A phenylalanine in a loop, flanked by an aspartate and a proline, marks this site on the bacterial molybdopterin synthase sulfur carrier subunit. The binder is a nanobody, numbered sequentially along its chain. All structures and outcomes here are computed, with no affinity measurements behind them.

Target sequence: MHVTVRLFARLRELTGAAELTRELPDGATVGAAWESLARDFPSLTAYTASVSCAVNEEYSRPSHRLEDGDEIAFLPPVSGG

Starting nanobody: QVQLQESGGGLVQPGGSLRLSCAASGRTDSIHPTSWFRQAPGKEREFVATAVVRSGRTFYADSVQGRFTVSRDNAKNTVYLQMNSLKPEDTAVYYCAITVELRRGRYRAYWGQGTQVTVSS

Modelled complex:
Amino acid sequence: MHVTVRLFARLRELTGAAELTRELPDGATVGAAWESLARDFPSLTAYTASVSCAVNEEYSRPSHRLEDGDEIAFLPPVSGG
Amino acid sequence: QVQLQESGGGLVQPGGSLRLSCAASGRTDSIHPTSWFRQAPGKEREFVATAVVRSGRTFYADSVQGRFTVSRDNAKNTVYLQMNSLKPEDTAVYYCAITVELRRGRYRAYWGQGTQVTVSS
Repeated sequence: MHVTVRLFARLRELTGAAELTRELPDGATVGAAWESLARDFPSLTAYTASVSCAVNEEYSRPSHRLEDGDEIAFLPPVSGG
Repeated sequence: QVQLQESGGGLVQPGGSLRLSCAASGRTDSIHPTSWFRQAPGKEREFVATAVVRSGRTFYADSVQGRFTVSRDNAKNTVYLQMNSLKPEDTAVYYCAITVELRRGRYRAYWGQGTQVTVSS
């Protein structure tokens, strides 16, 4: 399946990309999508414990299962959050 | 293919300095962020520093902020990690990693074999 990954703030700076198309195994979770991305961009691993996730503009947990065509946003921690 | 070679590791006393080098060879015309990691005995590999090629911005782990400096020499395809005020807790194998865009939207990370840094009196 294919998903769109959007990266914000420092995550966008660390990868040099605001948006990426990713191919994942069917049934992959949001957490699996993050791990796949961090494998290709090792600098992202520093944020694994603190990154927030949203799927189709709704906050989600790493265990959330993805569907083909989903949009995933990864956001670094913010103050006041 | 891309190959990375770290060098500059060694034994140094507390308070000393070392400069690590990470030389990239092979297809390097699509290199993205270059990062340094380290792994101490019995611990998980941890992020140390990164240099973003396009913007020139640098990022550091809190534990090394103010003591380590990452820099890049584009002419030599080499990234450096200047380590000052070294402490025993900096003892680790240091690895460099780069991200290469193989084709539009397709990325891969490459890792060096590591260089040992030991800080001991």

That phenylalanine is the target's Phe41. Each round mutates the running best nanobody, initially the starting design.

Round 1 puts serine in place of Arg54 in CDR2 and aspartate in place of Gly105 in CDR3, neither of which steadily touches the target. Predicted binding is about unchanged, and neither mutation is kept. Ser54 makes no steady contact either, and Asp105 only grazes the target strand at Glu19, Leu20 and Thr21.

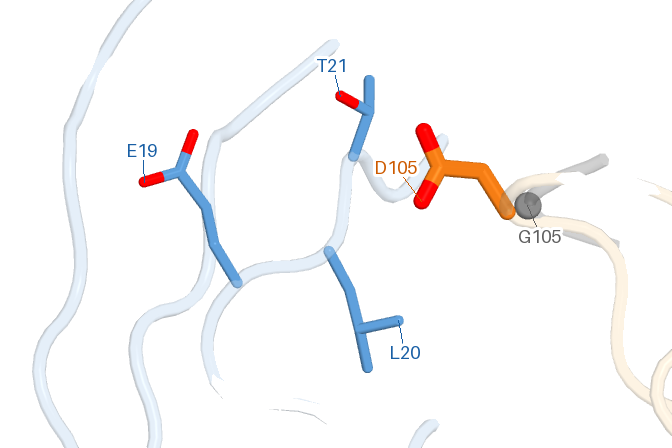
Aspartate (orange) in place of Gly105 (gray), with target Glu19, Leu20 and Thr21 (blue). The close-ups each come from a single predicted structure, whose polar contacts are dashed; the text follows the consensus of the predictions, so the two can differ.

Round 2 tries aspartate in place of Thr99, a CDR3 residue that hydrogen-bonds to the backbone of target Asp40 and rests against Phe41. This is computed to be very unfavorable. No reliable pose emerges, perhaps because a charge is costly beside an aromatic ring and another carboxylate.

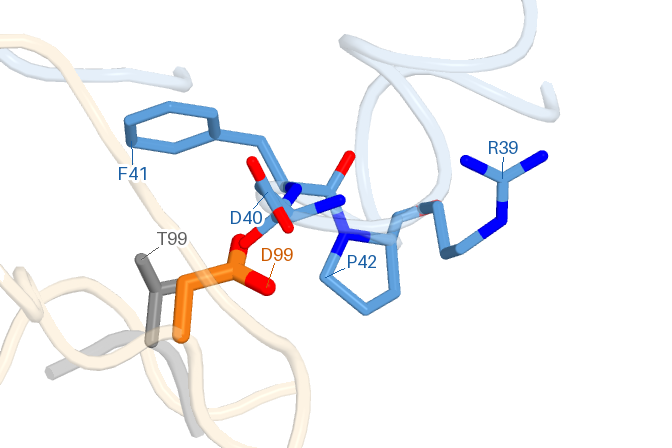
Aspartate in place of Thr99, overlaid on the earlier pose, with target Arg39, Asp40, Phe41 and Pro42.

Round 3 introduces phenylalanine in place of both Thr99 and Pro33, a CDR1 residue lying against target Leu14. The variant is far less likely to bind, by the model, and cannot be placed with confidence. Either ring might crowd the interface, and phenylalanine lacks threonine's hydroxyl.

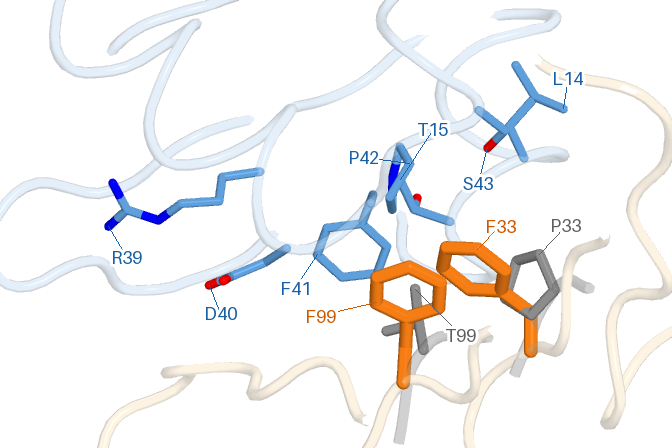
Phenylalanine in place of Pro33 and Thr99, with target Leu14, Thr15 and Arg39 through Ser43.

Round 4 puts threonine in place of Pro33, the contact with target Leu14. The mutation is expected to help and enters the running best. Thr33 meets target Thr15, while neighboring His32 gains hydrogen bonds to the backbones of Thr15 and Gly16. Removing proline's constraint may let CDR1 settle, although binder Arg57 and Ala97 lose packing on target Glu13 and Pro42, respectively.

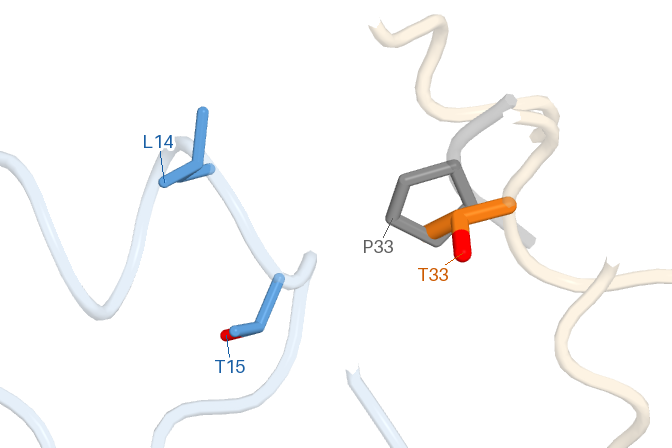
Threonine in place of Pro33, with target Leu14 and Thr15.

Round 5 has aspartate in place of both Ser35 in CDR1 and Gly105, which only brush target Ser43 and Leu20, respectively. The pair is computed to be favorable and is carried forward. Asp35 stays marginal, but Asp105 now lies against Leu20 and hydrogen-bonds to the backbone and side chain of target Thr21. These bonds are a plausible cause, though Asp105 made none in round 1 and its effect is not isolated.

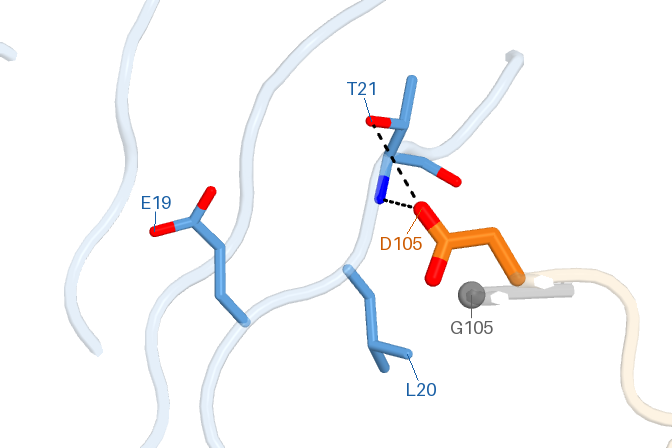
Aspartate in place of Gly105, with target Glu19, Leu20 and Thr21.

Round 6 puts valine in place of Phe59, which covers target Arg10, Glu13 and Leu14 from CDR2, and phenylalanine in place of Tyr107, which contacts Leu20 and Phe41 from CDR3. By the model, the result is more likely to bind, and it becomes the running best. Both positions keep their partners. Elsewhere in the binder, Phe47 shifts from target Ala46 to Leu14, Val52 shifts from Leu14 to Gly16, Arg57 regains packing on Glu13, and Asp105 loses its bond to Thr21's side chain. The smaller side chains may seat better, but neither earns separate credit.

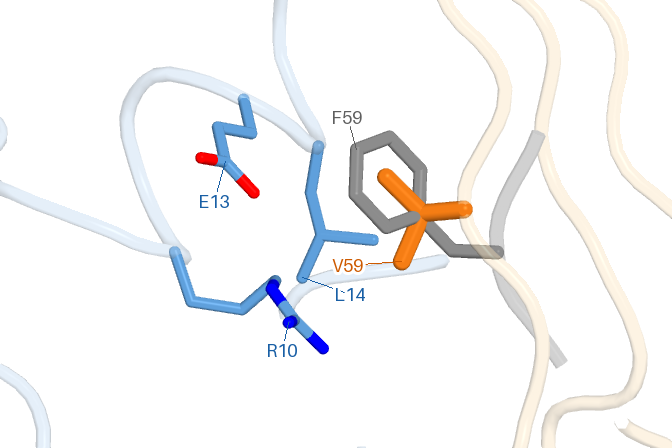
Valine in place of Phe59, with target Arg10, Glu13 and Leu14.

Round 7 tests asparagine in place of Phe107, the ring against target Leu20 and Phe41. It is expected to hurt badly. Asn107 touches Asp40 and Phe41 but leaves Leu20, and binder Asp105 loses its hold on the strand. A small polar group apparently cannot span the two hydrophobic residues.

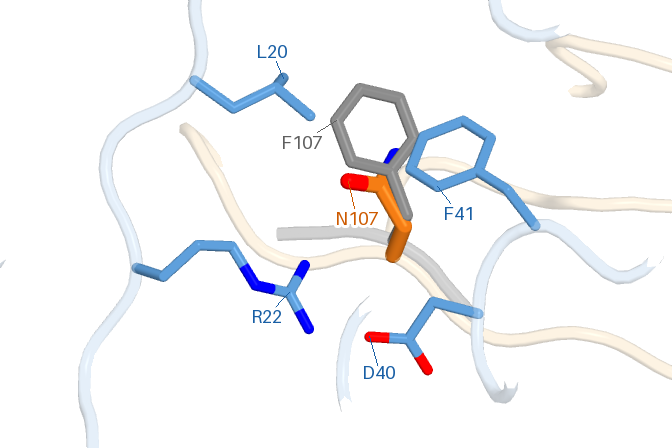
Asparagine in place of Phe107, with target Leu20, Arg22, Asp40 and Phe41.

Round 8 combines asparagine in place of Val52, beside target Gly16, with proline in place of Ala109, a CDR3 contact for Asp40 and Pro42. The model finds this unfavorable. Pro109 keeps both partners, but Asn52 only skims Thr15 and Gly16, and binder Arg57 loses packing on Glu13. A looser CDR2 or a stiffer CDR3 could be responsible.

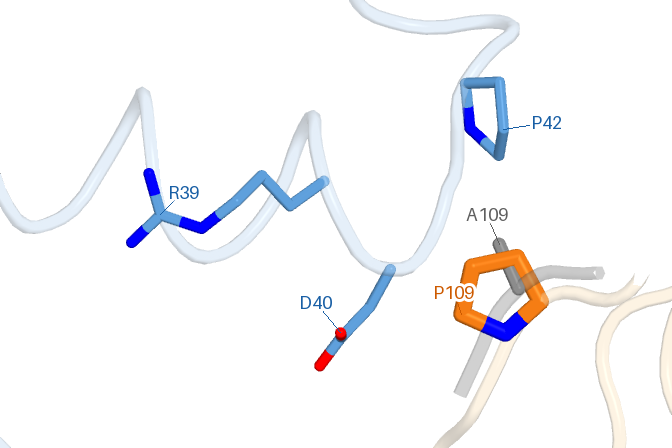
Proline in place of Ala109, with target Arg39, Asp40 and Pro42.

Round 9 brings threonine in place of both Asp35, which grazes target Pro42 and Ser43, and Val59, which meets Arg10, Glu13 and Leu14. Binding becomes less likely, by the model. Thr35 remains peripheral, Thr59 retains only Leu14, and binder Arg57 loses its salt bridge to Glu13. Threonine resembles valine in shape, so its polarity may be the difficulty at 59.

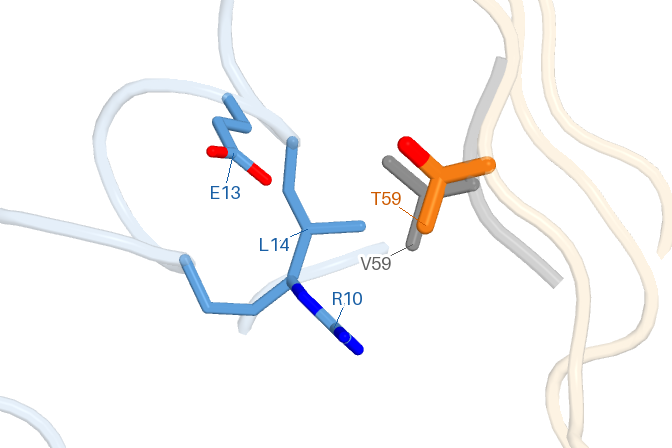
Threonine in place of Val59, with target Arg10, Glu13 and Leu14.

Round 10 puts phenylalanine in place of Thr50, a CDR2 residue against target Leu14, and tryptophan in place of Arg108, a CDR3 residue hardly touching Asp40. The pair is computed to be strongly unfavorable. The model finds no dependable pose, possibly because position 50 lacks room for a ring.

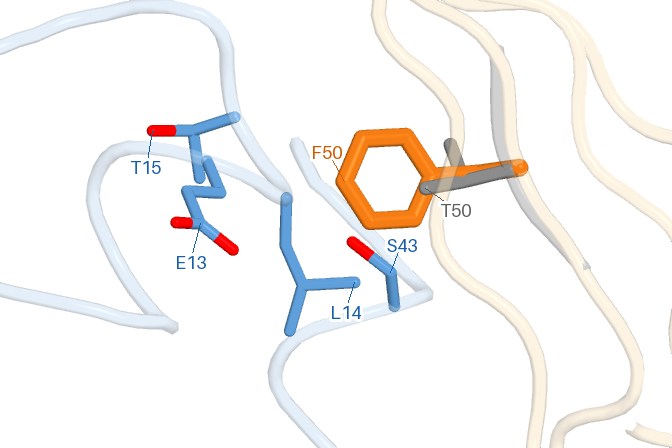
Phenylalanine in place of Thr50, overlaid on the earlier pose, with target Glu13, Leu14, Thr15 and Ser43.

Round 11 uses proline in place of the lightly engaged Asp35 and glycine in place of Asp105, which holds target Leu20 and Thr21. Together they are expected to hurt. Pro35 has no steady partner, and Gly105 merely brushes Thr21. The lost hydrogen bond may matter, but proline could also distort the nanobody.

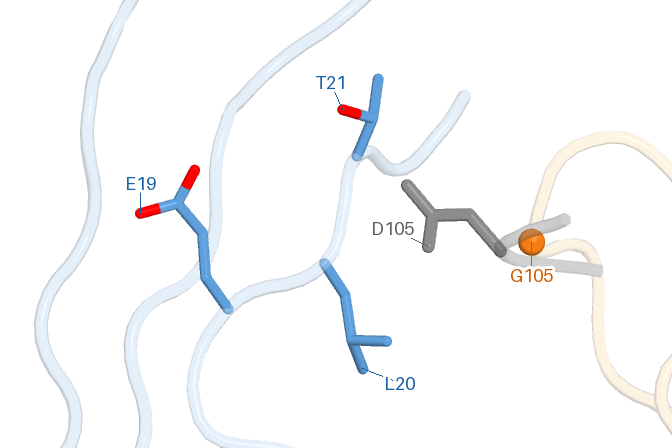
Glycine in place of Asp105, with target Glu19, Leu20 and Thr21.

Round 12 puts tyrosine in place of Thr50 and leucine in place of Val52, the contacts for target Leu14 and Gly16. This design is much less likely to bind, by the model. Its pose is unresolved, again suggesting crowding at 50, although leucine may contribute.

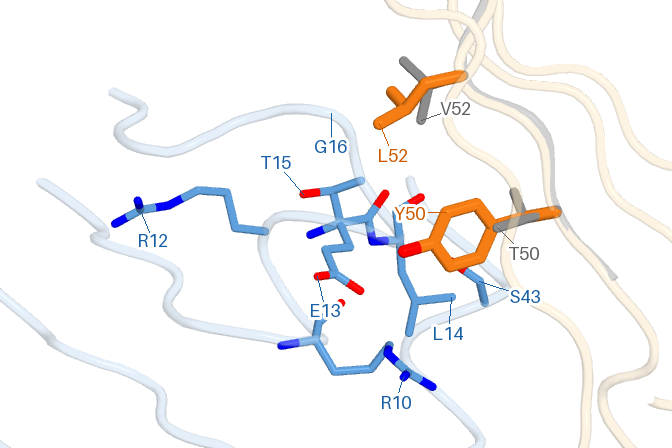
Tyrosine in place of Thr50 and leucine in place of Val52, overlaid on the earlier pose, with target Arg10, Arg12 through Gly16, and Ser43.

Round 13 tries leucine in place of Phe107, between target Leu20 and Phe41. The computed effect is highly unfavorable. Leu107 keeps only Phe41, and binder Asp105 again releases the strand. Hydrophobicity alone seems insufficient without a ring's reach and flat face.

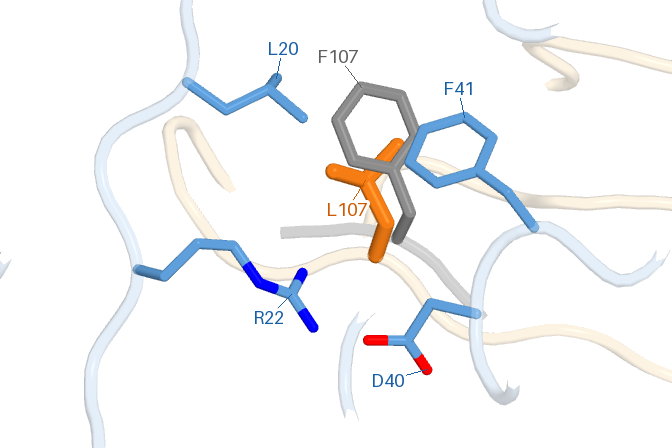
Leucine in place of Phe107, with target Leu20, Arg22, Asp40 and Phe41.

Round 14 has arginine in place of Thr99 and leucine in place of Asp105, residues that hydrogen-bond to the backbones of target Asp40 and Thr21. The mutations are expected to hurt severely, and no convincing complex forms. Both bonds may be forfeited, and position 99 may accept neither bulk nor charge.

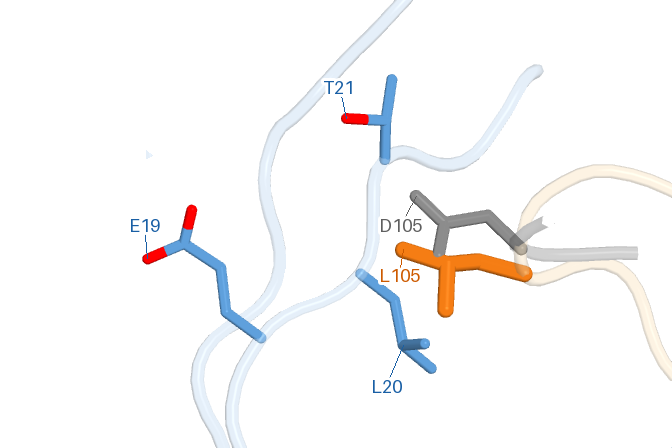
Leucine in place of Asp105, overlaid on the earlier pose, with target Glu19, Leu20 and Thr21.

Round 15 pairs isoleucine in place of Thr33, against target Thr15, with leucine in place of Arg108, at the fringe of Asp40. The predicted effect is neutral, so the running best stands. Ile33 keeps Thr15 and adds Phe41, while Leu108 stays marginal. The hydroxyl at 33 appears dispensable.

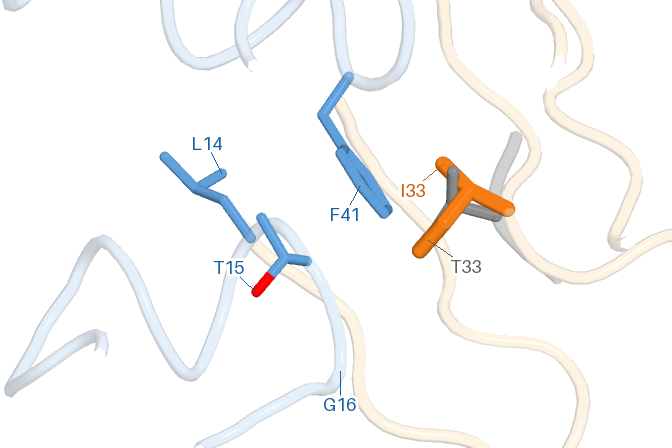
Isoleucine in place of Thr33, with target Leu14, Thr15, Gly16 and Phe41.

Round 16 puts asparagine in place of Arg57, CDR2's salt bridge to target Glu13, and leucine in place of Phe107, the contact for Leu20 and Phe41. The model makes binding far less likely. Asn57 scarcely reaches Glu13, Leu107 meets Asp40 and Phe41 but misses Leu20, and binder Asp105 leaves the strand. Leu107 alone causes a large predicted loss, so the salt bridge's worth remains unclear.

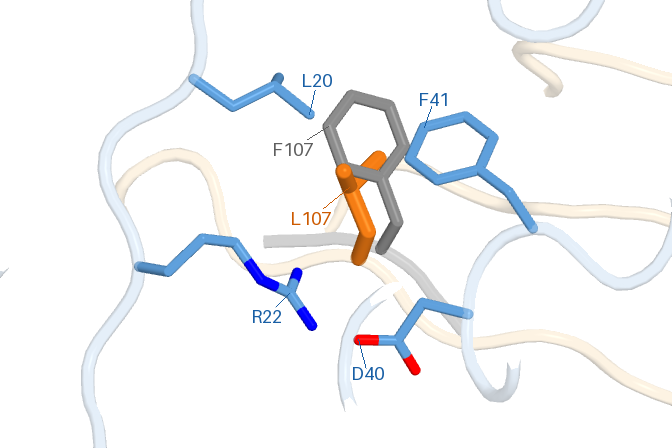
Leucine in place of Phe107, with target Leu20, Arg22, Asp40 and Phe41.

The overall best comes from round 6 and carries Thr33, Asp35, Val59, Asp105 and Phe107. By the model it is far more likely to bind than the starting design, with moderate confidence in its interface.

Final nanobody: QVQLQESGGGLVQPGGSLRLSCAASGRTDSIHTTDWFRQAPGKEREFVATAVVRSGRTVYADSVQGRFTVSRDNAKNTVYLQMNSLKPEDTAVYYCAITVELRRDRFRAYWGQGTQVTVSS

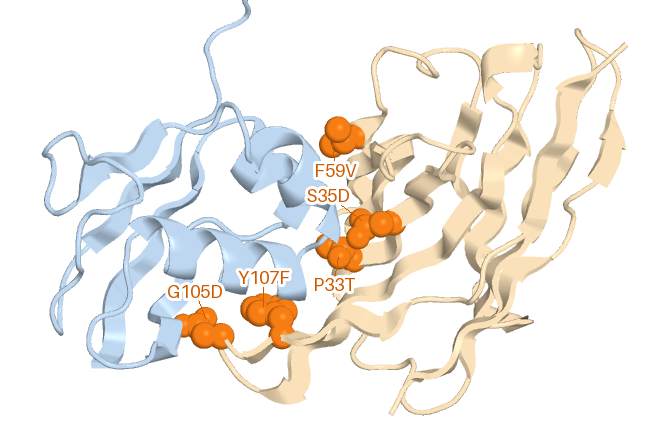
The final complex, with the target pale blue, the binder pale orange and the changed side chains as orange spheres.

The predictions favor an aromatic ring at binder position 107, spanning target Leu20 and Phe41, and a small, uncharged threonine at 99, bonding to Asp40's backbone. Asp105 adds a hydrogen bond to the target strand, while binder Phe37, Ala109 and Trp111 surround Pro42.

Around the target helix bearing Glu13, Leu14 and Thr15, the favored binder has threonine or isoleucine at 33, a hydrogen bond from His32, compact side chains at 50, 52 and 59, and Arg57 paired with Glu13. The clearest things to avoid are losing the ring at 107 and placing aspartate at 99. Bulk at 50 or 99 and polar residues at 52 or 59 also look unfavorable, though that evidence comes only from paired mutations.